Designing a minibinder against hexitol phosphatase A

The target was hexitol phosphatase A from Eubacteriales, with this sequence: MKMTTVLFDLDGTLLPMDNDEFTRGYFRLLTLKLAPHGYDPKQLTAAIWAGMAAMVKNHGSRSNEEAFWEDFLEHYGEKAEADKPLFEEFYRREFQEARKLCGYNPQAAETVHALKEMGIRTGLATNPIFPAVATEARIRWAGLEPSDFELCTTYENTGLCKPDPDYYRDIADRMKVSPKECVMVGNDVTEDMAARKAGMQVFLLTDCLINREHEDIERYPHGSFKEFWDFFDISRFL

The starting binder, of 70 residues, was: STEELLQELIAKGKFPFVFDDDDDDDVLDVVEENYGEKSKETIKAFFDSGITVNELQSRLISAWWKFVRQ

Folding the sequences together gives this model.
């Protein structure tokens, strides 16, 4: 079968980072911004985690944005509704400081652009729990543009989350390809290698590996972008 | 065990708290405030065994994702 499509994760894949360090920095920036507006840092952190759980449990019933805000408004009511512009401003402004927590790998953009020059289709398959403004910022920090991808999953446009195989099937459907034509490239053994359950091939990038369950990574093609090209050369793309 | 403590905290509806990464005492204060003195003593013994705040954070996040995905 001919392979046509490569899907990329973002955090720890195209955009180098320590995921736990980035998570801590995100919450620090958010809570510092919101504290003067009546959001206790500990309560806000807990409410954001609850909203993330609501998105993971959404299972496609609505957008993850809708799932998040429905849950978040149960905590804060009309206050959070009125403060939506403040959260939007956070992603445009204070969130940009989180770039300092990220590295830069020139091979990420080079790989995406080289694949596109070969006529291979590209999609951004990040876990869709961030607003588009935040996802697009992180794409740019990686040296890419949102337009480098036919589809970028965000919490506005997707209602499924990793590692649900239906998340990956939904992407394939929206790109009008079979999962069998796709390779998912990611760094998280649990979240990203789950694409194999959807019928995709997978490649595990190990530069910023996440392996919380301590799986044997020899089960997967793996390595840096150099090893991705070795995998590509033996795959049926061309 | 540490894993059992983390699962118990998550099951009670307590979400992972994101800690500043360099201050064991701040972490212990947060644990005591939210989970009580026994939990504080358990986490302190955990730190005394050489586990870092960052490793505790990673284990909490992992336990939380397992709980959420059930």
């Amino acid at each position: 079968m001919k392979m046509t499509t490569v899907l990329f994760d973002l955090d720890g894949t195209l955009l180098p980072m320590d995921n736990d360090e980035f998570t801590r920095g995100y919450f620090r920036l958010l809570t510092l911004k919101l504290a003067p507006h009546g959001y206790d840092p500990k309560q806000l952190t807990a409410a954001i985690w609850a909203g993330m759980a609501a998105m993971v449990k959404n299972h496609g019933s609505r957008s993850n944005e809708e799932a998040f805000w429905e849950d978040f408004l149960e905590h804060y009511g009309e206050k959070a509704e009125a403060d939506k512009p403040l959260f939007e401003e956070f992603y445009r402004r204070e969130f940009q400081e989180a770039r300092k927590l990220c590295g830069y790998n020139p091979q990420a953009a080079e790989t995406v652009h080289a694949l596109k020059e070969m006529g291979i289709r590209t999609g951004l398959a990040t876990n869709p729990i961030f607003p588009a403004v935040a996802t697009e910022a992180r794409i740019r920090w990686a040296g890419l543009e949102p337009s480098d991808f036919e589809l970028c999953t965000t919490y506005e446009n997707t209602g499924l989350c990793k590692p649900d195989p239906d998340y990956y099937r939904d992407i394939a459907d929206r790109m009008k390809v079979s999962p069998k034509e796709c390779v998912m490239v990611g760094n998280d053994v649990t979240e990203d290698m789950a694409a194999r359950k959807a019928g995709m091939q997978v490649f595990l990038l190990t530069d910023c590996l996440i392996n919380r369950e301590h799986e044997d990574i020899e089960r997967y093609p793996h390595g840096s972008f150099k090893e991705f090209w070795d995998f590509f050369d033996i795959s049926r793309f061309l | 065990s540490t894993e059992e403590l983390l699962q118990e905290l998550i099951a009670k509806g307590k979400f992972p708290f994101v800690f500043d990464d360099d201050d064991d005492d701040d972490v212990l204060d947060v644990v005591e405030e939210n989970y009580g003195e026994k939990s504080k003593e358990t986490i302190k013994a955990f730190f005394d065994s050489g586990i870092t705040v960052n490793e505790l954070q990673s284990r909490l996040i992992s336990a939380w994702w397992k709980f959420v995905r059930q």

All structures and binding effects described here came from calculation, and none from experiment.

The first candidate made two replacements in helix 4 of the binder, K66R and V68D, and computed binding went down. Neither this candidate nor the starting design could be placed reliably on the target, so no contacts explained the loss. The starting design remained the reference, meaning the best design so far, from which each new candidate was made and against which it was judged.

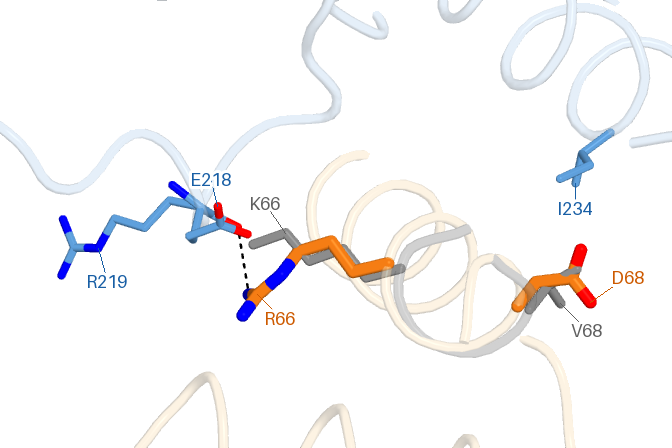
V68D and K66R near target E218, R219 and I234, with the old binder laid onto the new pose, old side chains in gray, new ones in orange and target residues in blue. These views use one predicted model apiece and draw its polar contacts as dashes; the description keeps to bonds found in a majority of the models.

Q57W, also in helix 4, left predicted binding about the same. A large aromatic ring took the place of a polar amide, but the binder's position on the target stayed uncertain, and the replacement was not kept.

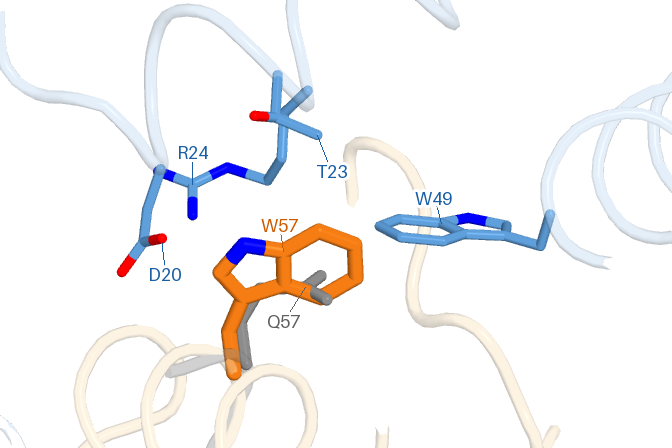
Q57W with target D20, T23, R24 and W49.

The next candidate combined S62Q and V68W and was disfavored by the calculation. Both replacements added bulk to helix 4. Without a dependable model of the complex, the loss could not be traced to either, and the reference stood.

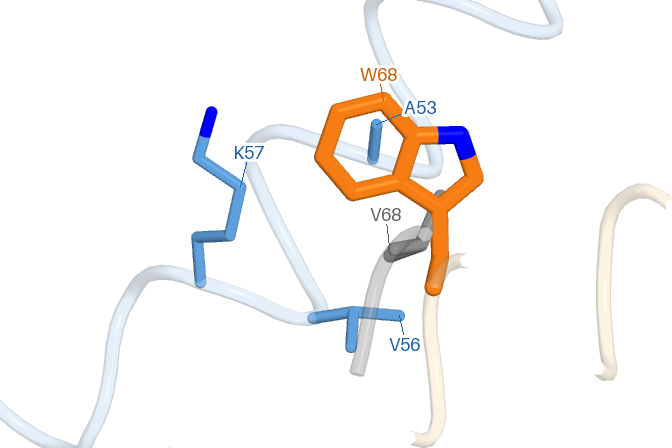
V68W beside target A53, V56 and K57.

Pairing E33F in helix 2 with K66R gave a predicted loss. Again the binding geometry was unresolved. K66R had now appeared in two disfavored candidates, but never alone, so its own effect was unknown. Both replacements were dropped.

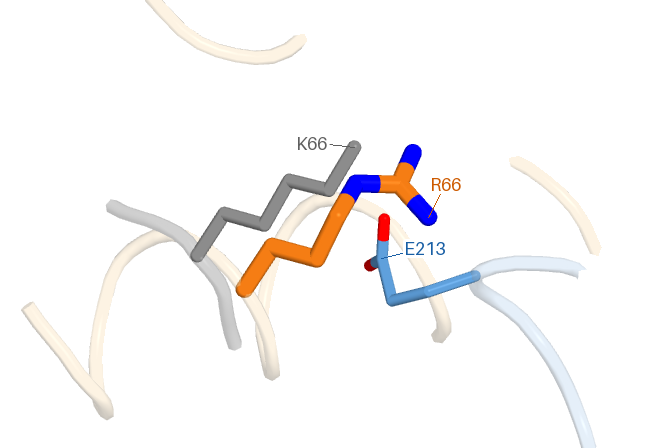
K66R and target E213.

With the single replacement R69Y, near the end of helix 4, computed binding went up. For the first time the binder took a well-defined position, with Y69 lying against target V56, P163, T190 and E191 and forming a hydrogen bond to E191. Tyrosine probably suited this mixed patch because its ring could cover the nonpolar valine and proline while its hydroxyl met a polar partner. This candidate became the reference.

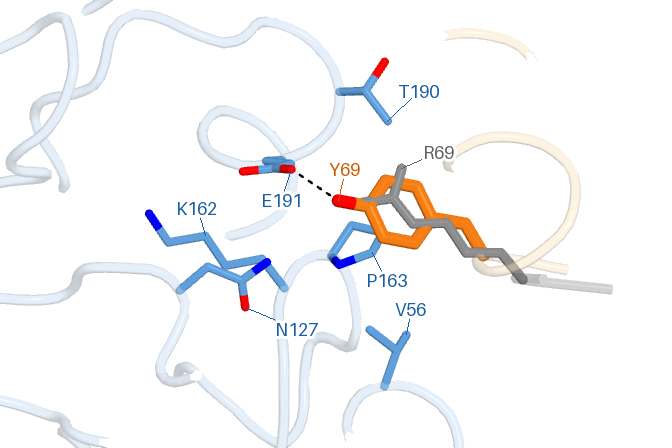
R69Y among target V56, N127, K162, P163, T190 and E191.

W64F, in the same helix, brought a predicted gain. The binder's tryptophan had touched target W49 and A53, and the phenylalanine kept both while also reaching M52, which suggested that the smaller ring fitted this hydrophobic surface better. Elsewhere, binder Y69 gained a hydrogen bond to target N127, and target R212 traded a hydrogen bond with binder S62 for contact with binder K66. F64 was carried forward.

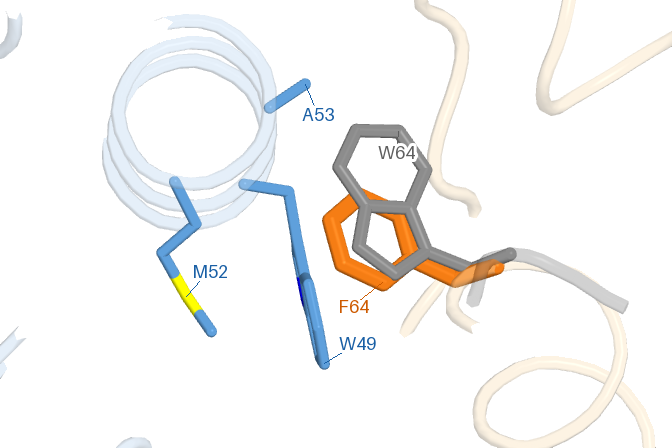
W64F with target W49, M52 and A53.

A candidate carrying D26F in helix 2 and Q57R in helix 4 was expected to be a much weaker binder. In the reference, binder D26 only grazed target K42, and binder Q57 rested against target R24. After the replacements, the complex could no longer be modelled with confidence. An arginine next to R24 may have been repelled, although the effect of D26F could not be separated out. The reference was unchanged.

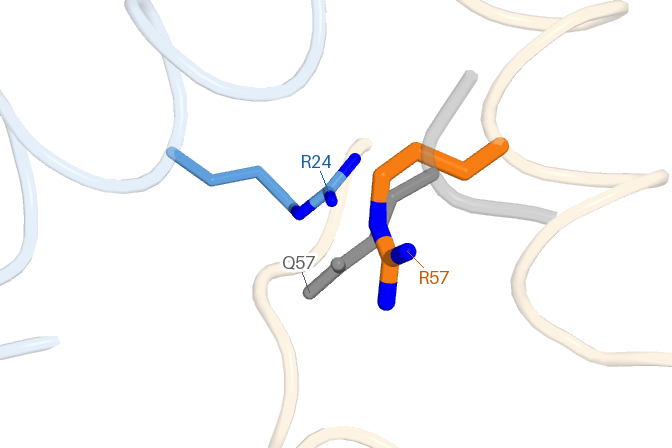
Q57R next to target R24.

Y69R restored the starting residue at that position, and the calculation disfavored it. The arginine formed a salt bridge with target E191 and still touched P163 and T190, but it lacked the tyrosine's contacts with target V56 and K162 and the hydrogen bond to N127. Binder W65 and K66 also lost packing on the target loop holding R212 and E213, although binder S62 and K66 gained polar links there. The new charge pairs apparently did not make up for the lost packing, and Y69 stayed.

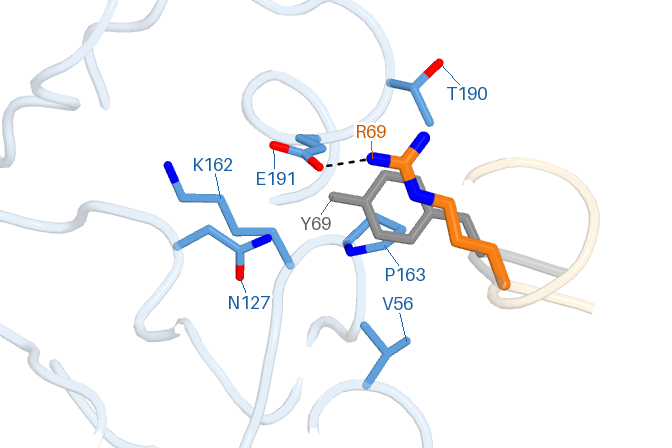
Y69R with target V56, N127, K162, P163, T190 and E191.

D26V in helix 2 and S39P in helix 3 together raised computed binding. Neither new residue made lasting contact with the target, and the faint touch of binder D26 on target K42 disappeared. In a binder loop, however, P16 gained packing and a backbone hydrogen bond with target W49, and V18 met target F27. Binder F17 lost contact with target T45, and binder S58 lost its hydrogen bond to target R24. The benefit may have been indirect, through a shift in how the loop sat. Both replacements entered the reference.

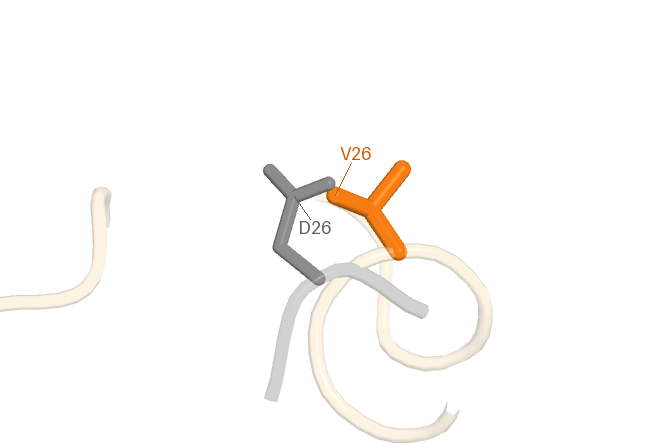
D26V, with the old binder laid onto the new pose and no target residue near enough to draw.

The combination of P16V in the loop and Y69G in helix 4 produced a large predicted loss. It removed the proline that lay against target W49, along with the tyrosine that touched target V56 and P163 and hydrogen-bonded to N127 and E191. No reliable placement remained. Disturbing two separate anchors at once was a likely cause, though their shares were unknown, and neither replacement was retained.

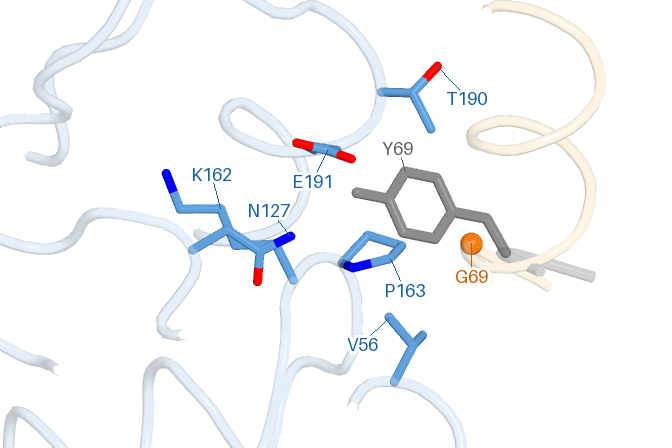
Y69G at the site formed by target V56, N127, K162, P163, T190 and E191.

When F15H in the loop was made with K66A, computed binding fell sharply. Binder F15 had covered target A46, W49 and A50, and the more polar histidine no longer reached A50. Binder K66 had lain along target R212 and E213, with a hydrogen bond to the R212 backbone, whereas alanine merely brushed E213. Either change could have mattered, and new contacts from binder V18 to target T45 and W49 evidently did not compensate. The candidate was set aside.

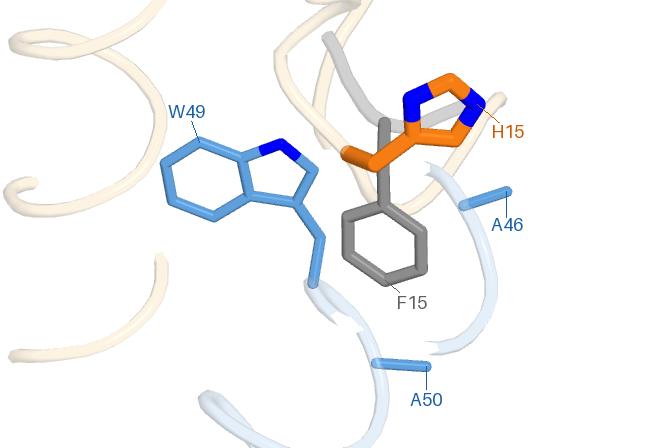
F15H with target A46, W49 and A50.

Y69W on its own was strongly disfavored by the calculation. The tryptophan still touched target V56, P163 and E191 and added K162, but the hydrogen bonds to N127 and E191 were gone. An aromatic ring alone therefore seemed insufficient, and the site appeared to reward the shape and hydroxyl of tyrosine. The reference kept Y69.

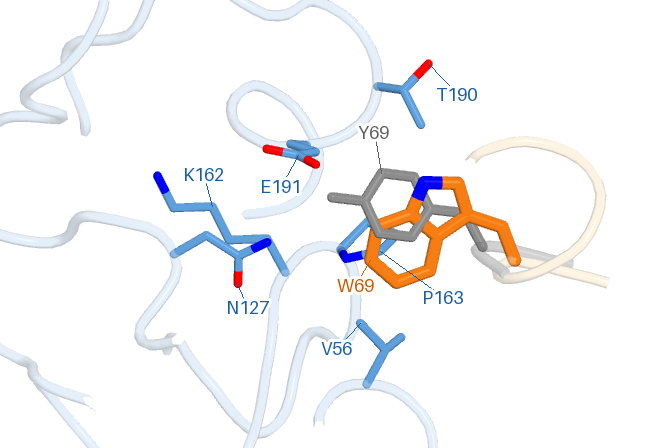
Y69W among target V56, N127, K162, P163, T190 and E191.

The candidate with K12Q in helix 1 and V18I in the loop was expected to be a stronger binder. Position 12 had no persistent target contact before or after. Binder V18 had touched target F27, and isoleucine, one carbon larger, reached both F27 and R24. A salt bridge also appeared between binder D20 and target R28. The added reach was a plausible source of the gain, though this pair alone could not establish that. It became the reference.

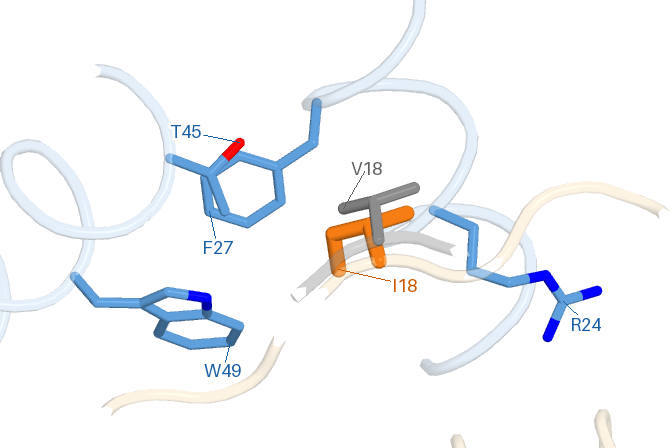
V18I with target R24, F27, T45 and W49.

I18V then reversed one of those replacements while leaving Q12 in place, and computed binding went down. The valine held on to target F27 but lost R24. This isolated position 18 and supported the idea that isoleucine's extra carbon made useful contact, so I18 was retained.

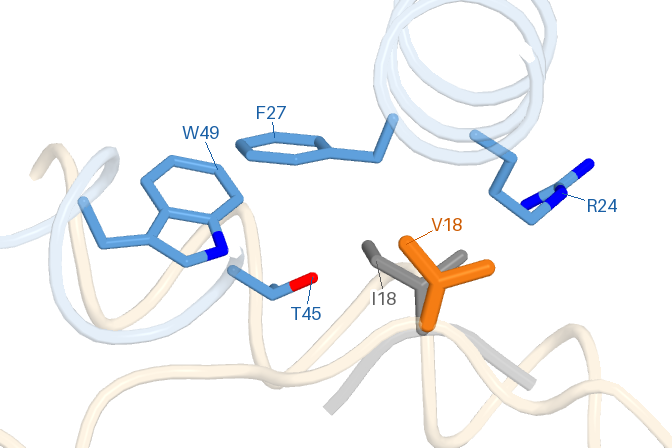
I18V near target R24, F27, T45 and W49.

Q7L in helix 1 together with F46L in helix 3 gave a predicted gain. Neither position engaged the target consistently in either design, so the contacts did not explain the result. An effect on the binder's own fold was possible. Both replacements were kept.

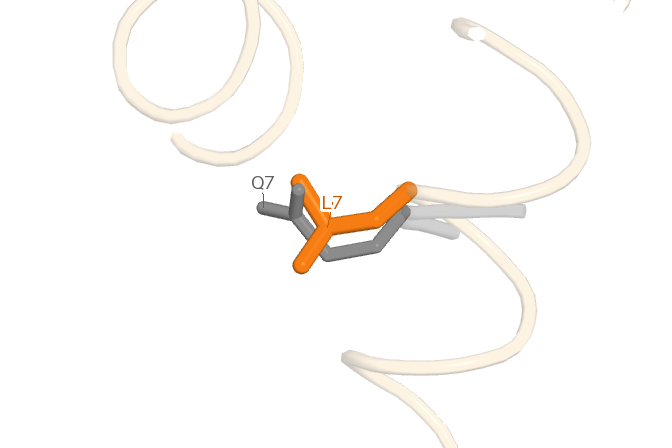
Q7L, with no target residue close enough to be drawn.

That candidate was the best overall and was predicted to bind far better than the starting design. It carried Q7L, K12Q, V18I, D26V, S39P, F46L, W64F and R69Y, giving this sequence: STEELLLELIAQGKFPFIFDDDDDDVVLDVVEENYGEKPKETIKALFDSGITVNELQSRLISAFWKFVYQ

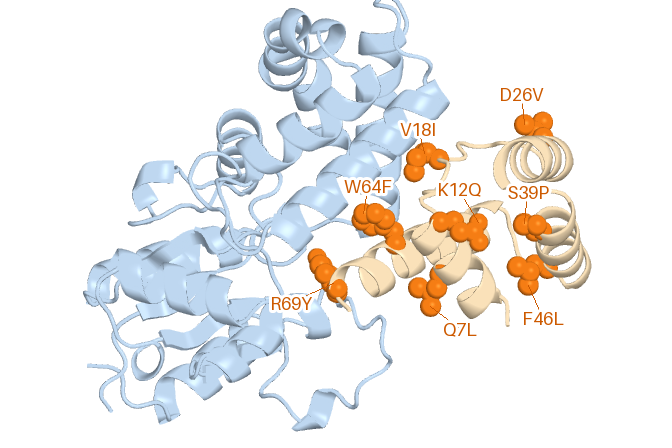
The whole final complex, with the target in pale blue, the binder in pale orange and side chains that differ from the start as orange spheres.

Taken together, the predictions favored a binder that surrounded target W49 with nonpolar side chains from a loop and from helix 4. In the loop, binder F15 and P16 lay against W49, with P16 adding a backbone hydrogen bond, and isoleucine was preferred to valine at position 18, facing target R24 and F27. In helix 4, binder I61, F64, W65 and V68 covered the target surface running through W49, M52, A53 and V56, and phenylalanine was preferred to tryptophan at position 64. The clearest preference was for tyrosine at position 69, which combined packing on target V56 and P163 with hydrogen bonds to N127 and E191.

Around this core, binder F17 and V30 touched target K42, binder D20 paired with target R28, and binder Q57, S58 and K66 met target R24, D20 and R212, respectively. The calculation argued against arginine or tryptophan at position 69, even when they offered a salt bridge or a larger ring. Large predicted losses also followed D26F with Q57R, P16V with Y69G, and F15H with K66A, so the predictions favored avoiding these pairs, without showing which member of each was responsible.